# Designing a minibinder for a bacterial cupin

The target is a bacterial cupin domain-containing protein.

Target sequence: MGSRFVMKDEVETTSFDWGTAGMRGAPTSTGCESYVVMDVELAPGFAHAFHKHPEQDEMIIVKQGRIVQWLDDDKAELGPGDSVHIDRDVVHGSYNDFDEPAHLQVVLAPAHGEGGYTAVDVSAEDPWASKR

Starting binder sequence: GEIYIVMDPSLDQEDLKRAYKLARAEMKKQGIKRRDILSIFLYRDDDGIYYIVVAFIKDGKAYREFFELDKLLQ

The predicted pose of the binder on its target:
Amino acid sequence: MGSRFVMKDEVETTSFDWGTAGMRGAPTSTGCESYVVMDVELAPGFAHAFHKHPEQDEMIIVKQGRIVQWLDDDKAELGPGDSVHIDRDVVHGSYNDFDEPAHLQVVLAPAHGEGGYTAVDVSAEDPWASKR
Amino acid sequence: GEIYIVMDPSLDQEDLKRAYKLARAEMKKQGIKRRDILSIFLYRDDDGIYYIVVAFIKDGKAYREFFELDKLLQ
């Protein structure tokens, strides 16, 4: 792989009942191991529930819609143009509590695991199980 | 309920989509409603075996159900 343009129509997305997800840049597409960029759409009422990335820092940028973004015990509403930086191993969750789709661009650094993305779900563990 | 994004670009994406749907259907057969599901996520154990895992609330307590990916897709 190597230096290349990635046009919007080249980003393959997969549709689920919760929304869509697609890799804009990852070891499996561009060969880049320094970061991963994902395009994520959350349908109304859906979320990426409480989880963490033990070895990856993360930035989430809201492109359209709104989310309630949790950072451990803290939370904030993020709208278009807002973002959050998340240190590795910090528990977080992104919830579309609203009535429109939310479009997020997500950066993880470095790439980790076979697809460049690793997540540890903690949504069934206290205190996070009781927060939502 | 909240739904975890099931995505790993190193795996067949149509298989993941089908596995997610099958795990959801199995939870429904067990009487677990969507609102009581905390997450559905992909897990790889120390032996390299992949699971679709559903975290859910039943009678006020949190549980996890593990579905081996290859067996779901059989």
């Amino acid at each position: 792989m190597g230096s290349r343009f990635v046009m919007k129509d080249e980003v393959e997305t997969t549709s689920f009942d919760w929304g869509t997800a697609g890799m804009r840049g990852a070891p499996t597409s561009t060969g880049c191991e320094s970061y991963v960029v994902m395009d994520v759409e959350l349908a109304p009422g859906f979320a990426h529930a409480f989880h963490k990335h033990p070895e990856q820092d993360e930035m989430i940028i809201v492109k359209q819609g709104r989310i309630v973004q949790w950072l451990d015990d803290d939370k904030a509403e993020l709208g278009p143009g807002d973002s959050v930086h998340i240190d590795r191993d910090v528990v977080h969750g992104s919830y579309n509590d609203f009535d429109e789709p939310a479009h997020l661009q997500v950066v993880l650094a470095p790439a980790h695991g076979e697809g460049g993305y690793t997540a540890v779900d903690v949504s069934a563990e206290d205190p996070w199980a009781s927060k939502r | 309920g909240e739904i975890y994004i099931v995505m790993d670009p190193s795996l067949d994406q149509e298989d993941l989509k089908r596995a997610y749907k099958l795990a959801r259907a199995e939870m429904k057969k067990q009487g677990i409603k969507r609102r009581d599901i905390l997450s559905i996520f992909l897990y790889r154990d120390d032996d390299g075996i992949y699971y679709i895992v559903v975290a859910f609330i039943k009678d006020g307590k949190a549980y996890r159900e593990f579905f081996e990916l290859d067996k779901l897709l059989q």

All structures and binding changes described here are computed predictions, not laboratory measurements.

## 1. M7L and Q13N

The starting binder is the first template, the design to beat. Its M7 rests against target A21, G22 and M23, while its Q13 grazes target T14. How do M7L and Q13N fare together?

Result: Computed binding goes down sharply, and the template stays. No reliable pose emerges, and the effects of the replacements cannot be separated.

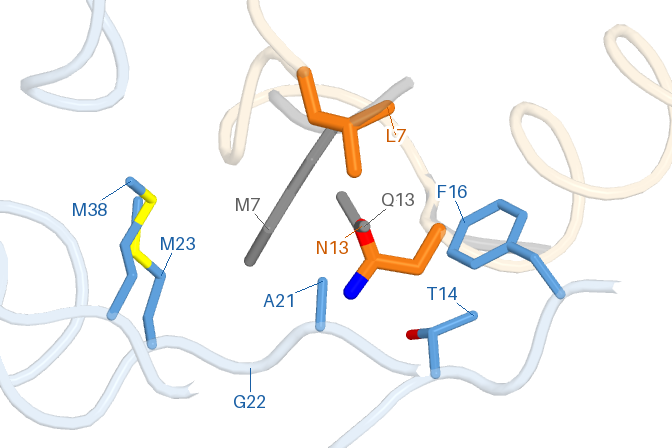
M7L and Q13N overlaid on the template pose near target T14, A21, G22 and M23, with old side chains gray, new ones orange and target residues blue. In every panel, a dashed line is a polar contact in that particular model; the discussion ignores those that don't recur across predictions.

## 2. R64V

On the binder's third strand, R64 hydrogen-bonds to the target's D121 backbone, touches A124 and forms a salt bridge with E125. What does R64V do?

Result: The design ranks far lower and is dropped. Its placement is uncertain, but valine lacks the reach and charge those polar contacts probably require.

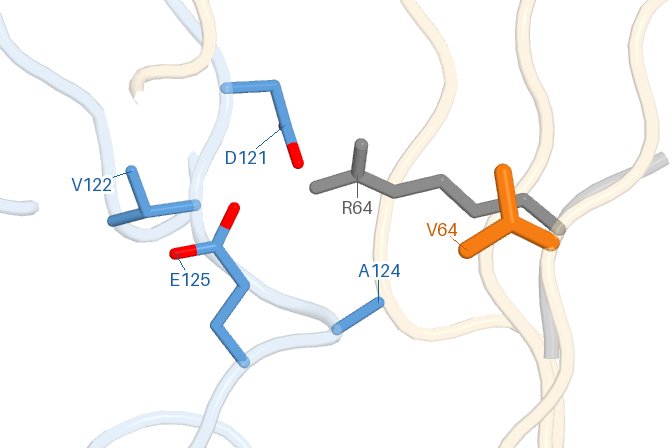
R64V overlaid on the template pose beside target D121, A124 and E125.

## 3. K17R

K17, in the binder's first helix, lies against target S15 and hydrogen-bonds to its backbone. What follows from K17R?

Result: Predicted binding is weaker, so lysine stays. There is no dependable pose, but the outcome suggests that positive charge alone is not enough here.

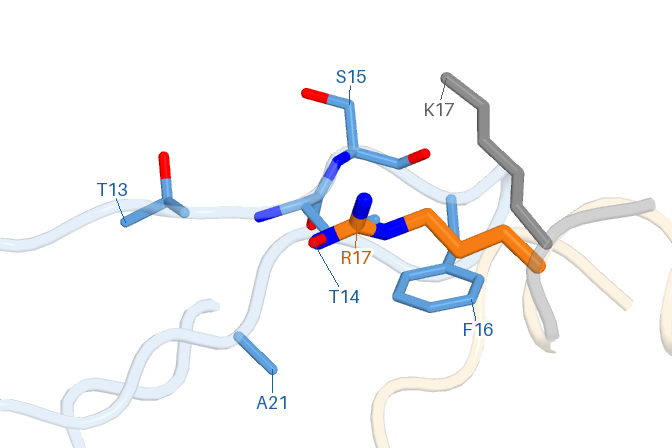
K17R overlaid on the template pose near target T14, S15 and F16.

## 4. R64Y

Binder R64 meets target D121, A124 and E125. How does an aromatic replacement, R64Y, compare?

Result: It ranks lower than the template and is set aside, with no clear pose. Tyrosine can donate a hydrogen bond but, like valine, lacks the positive charge this acidic patch seems to favor.

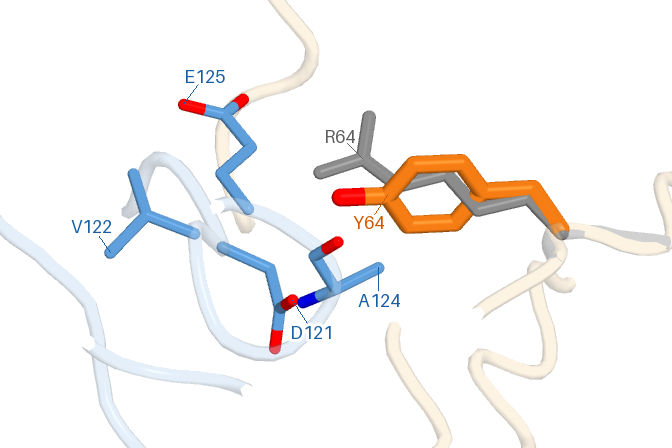
R64Y overlaid on the template pose beside target D121, A124 and E125.

## 5. S39H

S39, on the binder's first strand, hydrogen-bonds to target D121 and S123. What happens with S39H?

Result: The replacement is predicted to destabilize the complex greatly and is discarded. The new contacts are uncertain, though an imidazole ring may not fit where the small hydroxyl does.

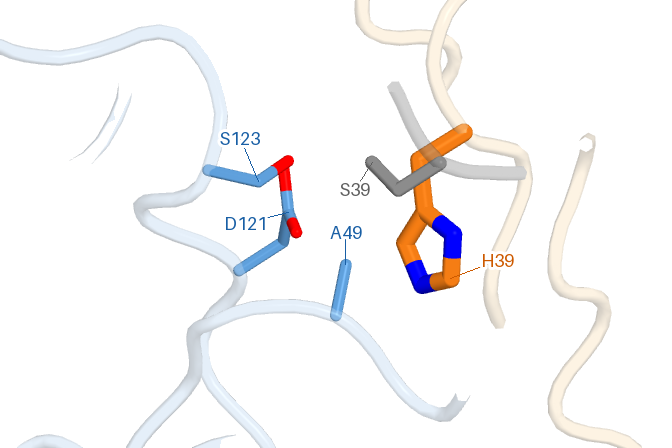
S39H with target A49, D121 and S123.

## 6. R34M and R64E

Binder loop residue R34 leans on target F46, while binder R64 pairs with target E125 and contacts D121 and A124. Where does a design with R34M and R64E rank?

Result: Far lower, leaving the template in place. No pose is trustworthy, but glutamate at 64 would plausibly be repelled by the target's D121 and E125.

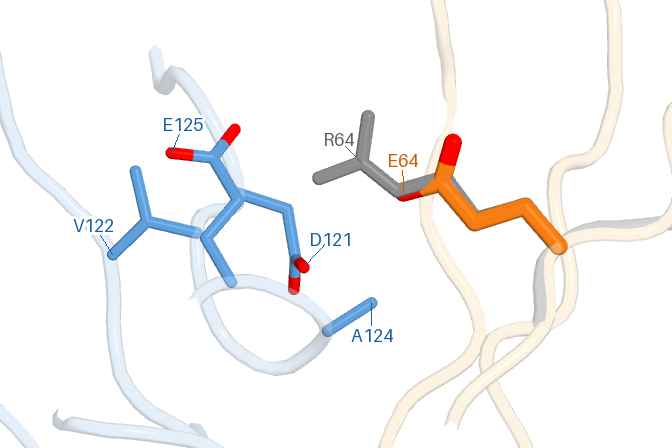
R64E overlaid on the template pose beside target D121, A124 and E125.

## 7. V6R

V6, in the binder's N-terminal loop, only brushes target F16 and W18. What is the effect of V6R?

Result: Computed binding goes down steeply, and valine is retained. The binder has no settled placement; perhaps a long, charged side chain is hard to accommodate near these aromatic residues.

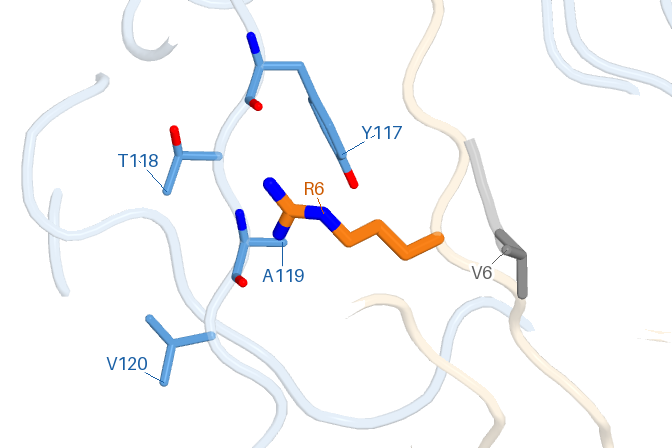
V6R overlaid on the template pose near target Y117, T118, A119 and V120.

## 8. R34Y and L38Y

Binder R34 touches target F46, and L38, on the binder's first strand, touches target S123. What if both become tyrosine?

Result: Predicted binding is much weaker, and neither replacement is kept. The rings may fit poorly, but with no reliable pose and both changed at once, the cause stays open.

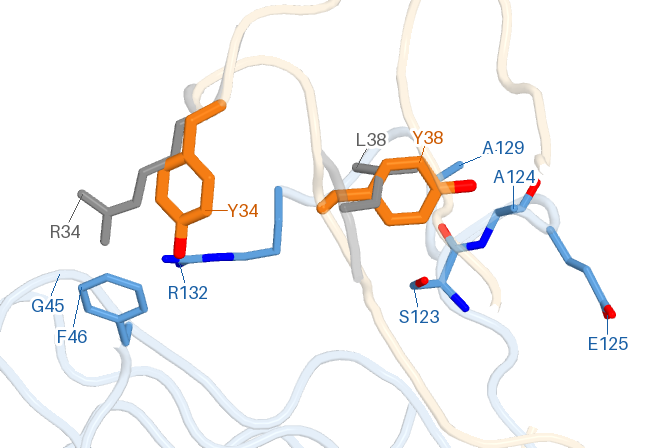
R34Y and L38Y overlaid on the template pose near target F46, S123 and A129.

## 9. R34M

Binder R34 lies against target F46. How does R34M fare alone?

Result: The design ranks lower, lacks a clear pose and is dropped. Arginine may offer the aromatic ring a cation–π interaction that methionine cannot. The larger fall in design 6 suggests that R64E adds its own penalty.

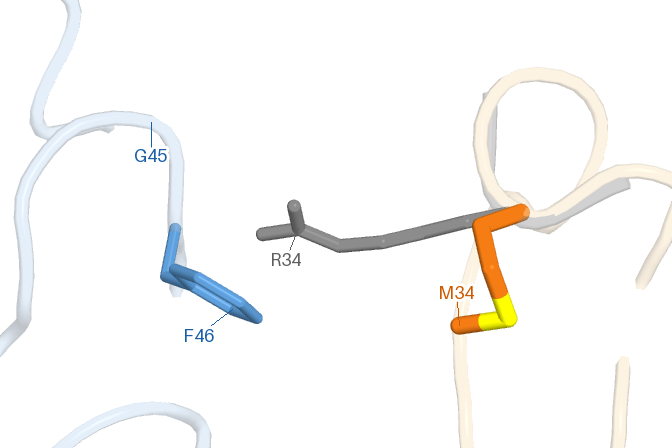
R34M overlaid on the template pose beside target G45 and F46.

## 10. E2Y and F56Y

Binder loop residue E2 touches target A47 and Y95 and forms a salt bridge with R132. F56, on the binder's second strand, has no lasting target contact. What do E2Y and F56Y bring?

Result: Computed binding goes up, and this design becomes the template. Y2 lies against target G45, A47, Y95 and R132 and hydrogen-bonds to D97 and R132, while binder Y56 makes no consistent contact. The ring and hydroxyl of Y2 offer a plausible explanation, but neither replacement is tested alone.

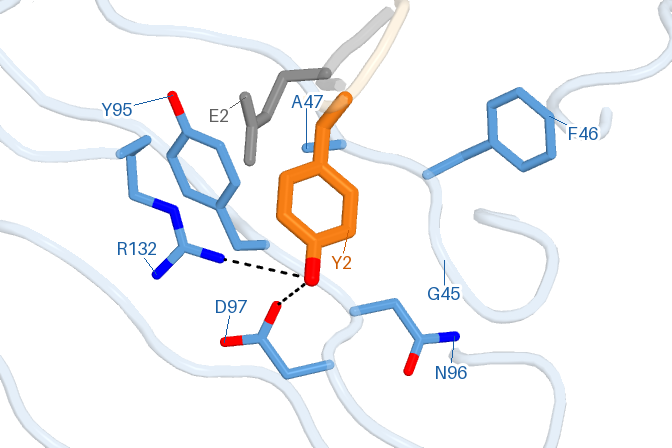
E2Y with target G45, A47, Y95, D97 and R132.

## 11. D8Y

Binder loop residue D8 makes only glancing contact with target E114. How does D8Y compare with the new template?

Result: It ranks far lower and is not kept. No dependable pose emerges, and the slight original contact does not explain the loss.

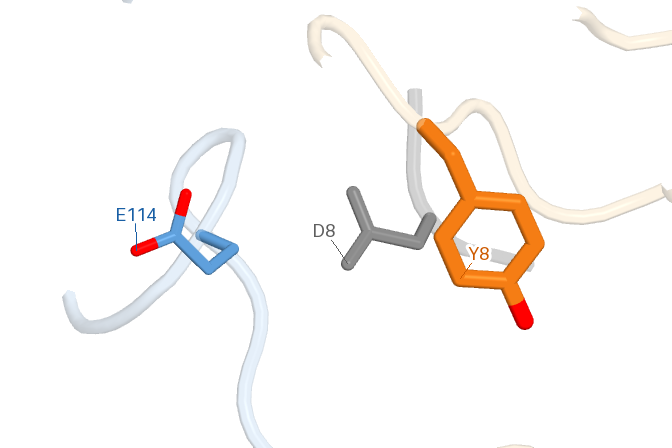
D8Y overlaid on the template pose beside target E114.

## 12. M7L and A62K

Binder M7 contacts target A21 and G22, and A62, on the binder's third strand, sits against target A124. What comes of M7L with A62K?

Result: The pair is predicted to destabilize the complex severely, so the template stands. The pose is unresolved. Lysine could crowd target A124, or branched leucine could fit worse than flexible methionine.

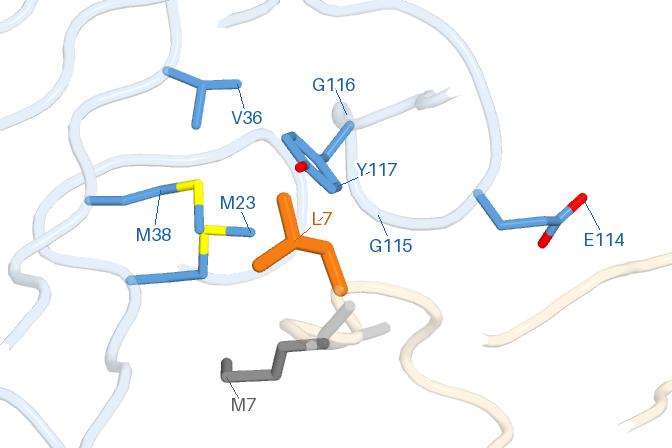
M7L overlaid on the template pose near target M23, M38 and Y117.

## 13. Y2E and Y4P

Binder Y2 contacts target G45, A47, Y95, D97 and R132, while Y4, in the same binder loop, rests on target H48. What do Y2E and Y4P do?

Result: Predicted binding is far weaker, with no reliable placement, and both tyrosines stay. Y2E undoes part of design 10, while proline removes an aromatic ring and restricts the backbone, so either could contribute.

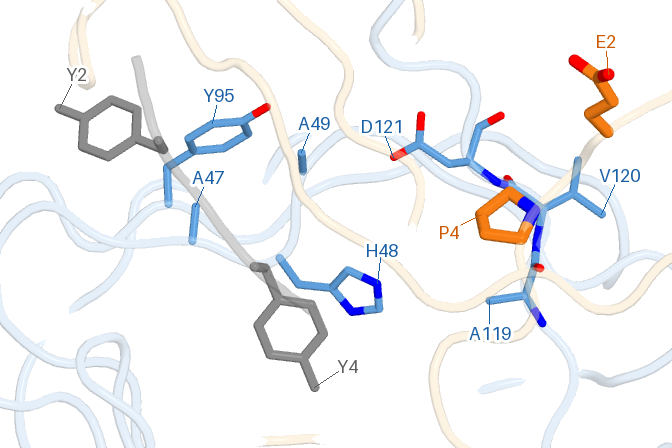
Y2E and Y4P overlaid on the template pose near target A47, H48 and Y95.

## 14. K17Y

Binder K17 now touches target S15 and F16 and still hydrogen-bonds to the S15 backbone. How does K17Y rank?

Result: Much lower, so it is discarded. Its contacts are uncertain, but together with K17R it suggests that slender lysine suits this site better than a broad, flat group.

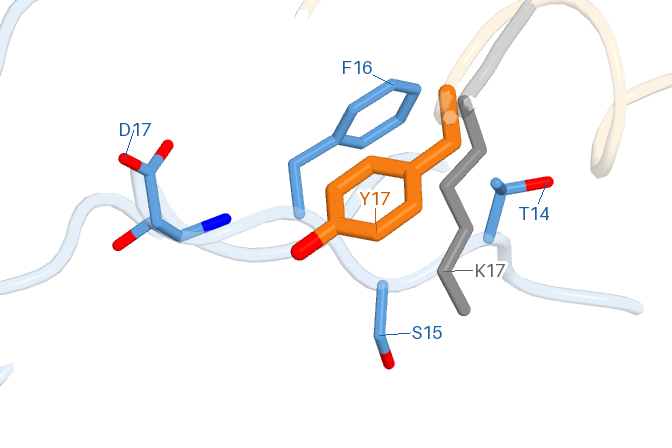
K17Y overlaid on the template pose near target S15, F16 and D17.

## 15. I40T

I40, on the binder's first strand, has no persistent contact with the target. What does I40T change?

Result: Computed binding goes up greatly, making this the new template. T40 touches target D17, and the pose shifts. Binder Y2 leaves target Y95 for K52 and V120, hydrogen-bonding to K52. Binder I3 loses target F46, and binder I5 loses target W18. A smaller, polar side chain may sit more comfortably beside acidic D17 and permit the rearrangement, so the gain probably extends beyond the local contact.

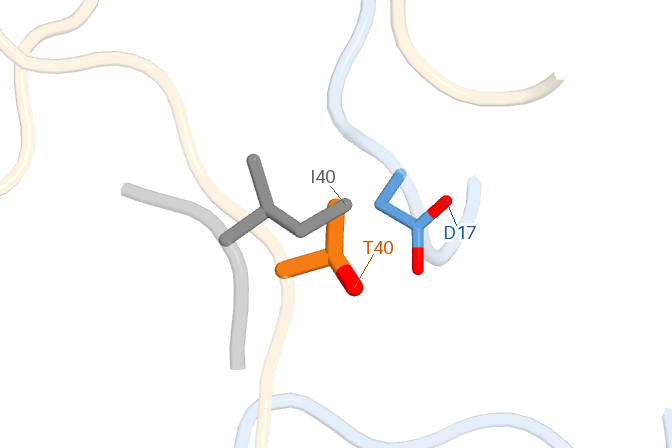
I40T beside target D17.

## 16. T40H and R44G

On the binder's first strand, T40 meets target D17 and R44 forms a salt bridge with target E114. What follows from T40H and R44G?

Result: The design ranks far lower and is dropped, with no clear pose. Histidine may be too bulky, while glycine removes the charge and may loosen the strand; their shares are unknown.

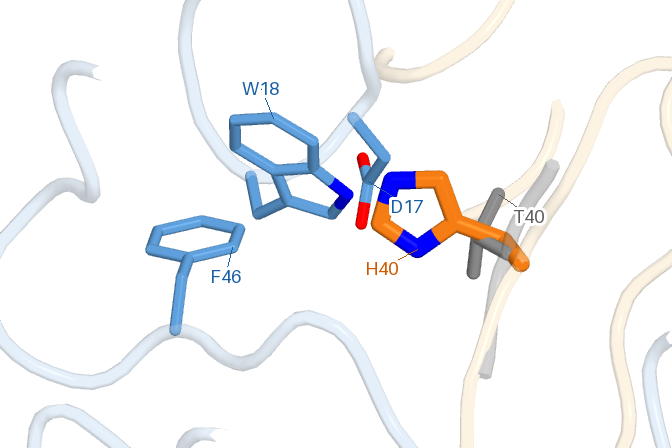
T40H overlaid on the template pose near target D17, W18 and F46.

## 17. M7L and Q13T

Binder M7 now nestles among target T14, F16, M23 and Y117. Q13, in the binder's first helix, touches target T14 and hydrogen-bonds to the S15 backbone. How do M7L and Q13T fare?

Result: Predicted binding is much weaker, the pose is uncertain, and the template holds. Threonine may be too short to reach that backbone. Every design containing M7L ranks far lower, but none isolates it.

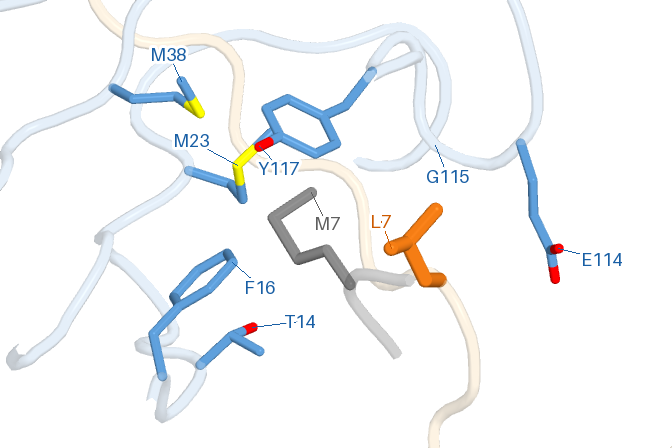
M7L overlaid on the template pose among target T14, F16, M23 and Y117.

## 18. Y20Q

Y20, in the binder's first helix, lies against target F16 and D17 and hydrogen-bonds to the S15 backbone. What is the effect of Y20Q?

Result: Computed binding goes down markedly, by a large margin, so tyrosine stays. Q20 only skims F16 and D17, and the hydrogen bond disappears. Binder M7 also loses target T14, and binder T40 loses target D17, suggesting that the ring steadies neighboring contacts.

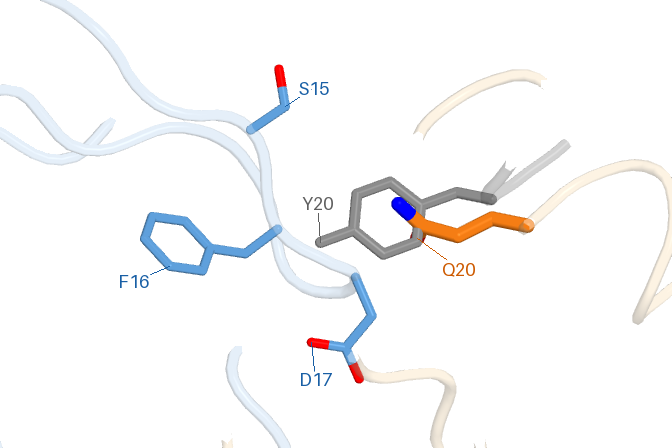
Y20Q with target S15, F16 and D17.

## What this target wants from a binder

The best overall is design 15, which carries E2Y, I40T and F56Y. It ranks far higher than the start, and its interface is predicted with confidence.

Final binder sequence: GYIYIVMDPSLDQEDLKRAYKLARAEMKKQGIKRRDILSTFLYRDDDGIYYIVVAYIKDGKAYREFFELDKLLQ

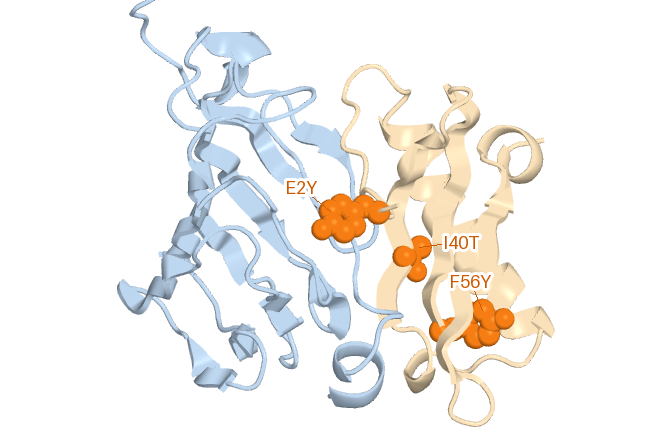
The final complex, with the target pale blue, the binder pale orange and the side chains changed by E2Y, I40T and F56Y as orange spheres.

The predictions favor an extended binder N-terminus, with I3 and I5 forming backbone hydrogen bonds to target D121 and A119, and tyrosines at 2 and 4 lying against target V120.

Along target T14 to D17, they favor lysine at binder position 17, tyrosine at 20 and small, polar threonine at 40. Binder M7 and Q13 also line this stretch, though neither is changed alone, and binder R24, never varied, pairs with target D17.

Target D121 to E125 appears to want a small hydrogen-bonding serine at binder position 39 and a long, positive arginine at 64. Arginine is also favored at 34, against target F46.

The predictions argue against removing the charge at binder positions 34 or 64, trading the ring at 20 for glutamine, or introducing the bulkier residues tried at 6, 8, 17 and 39.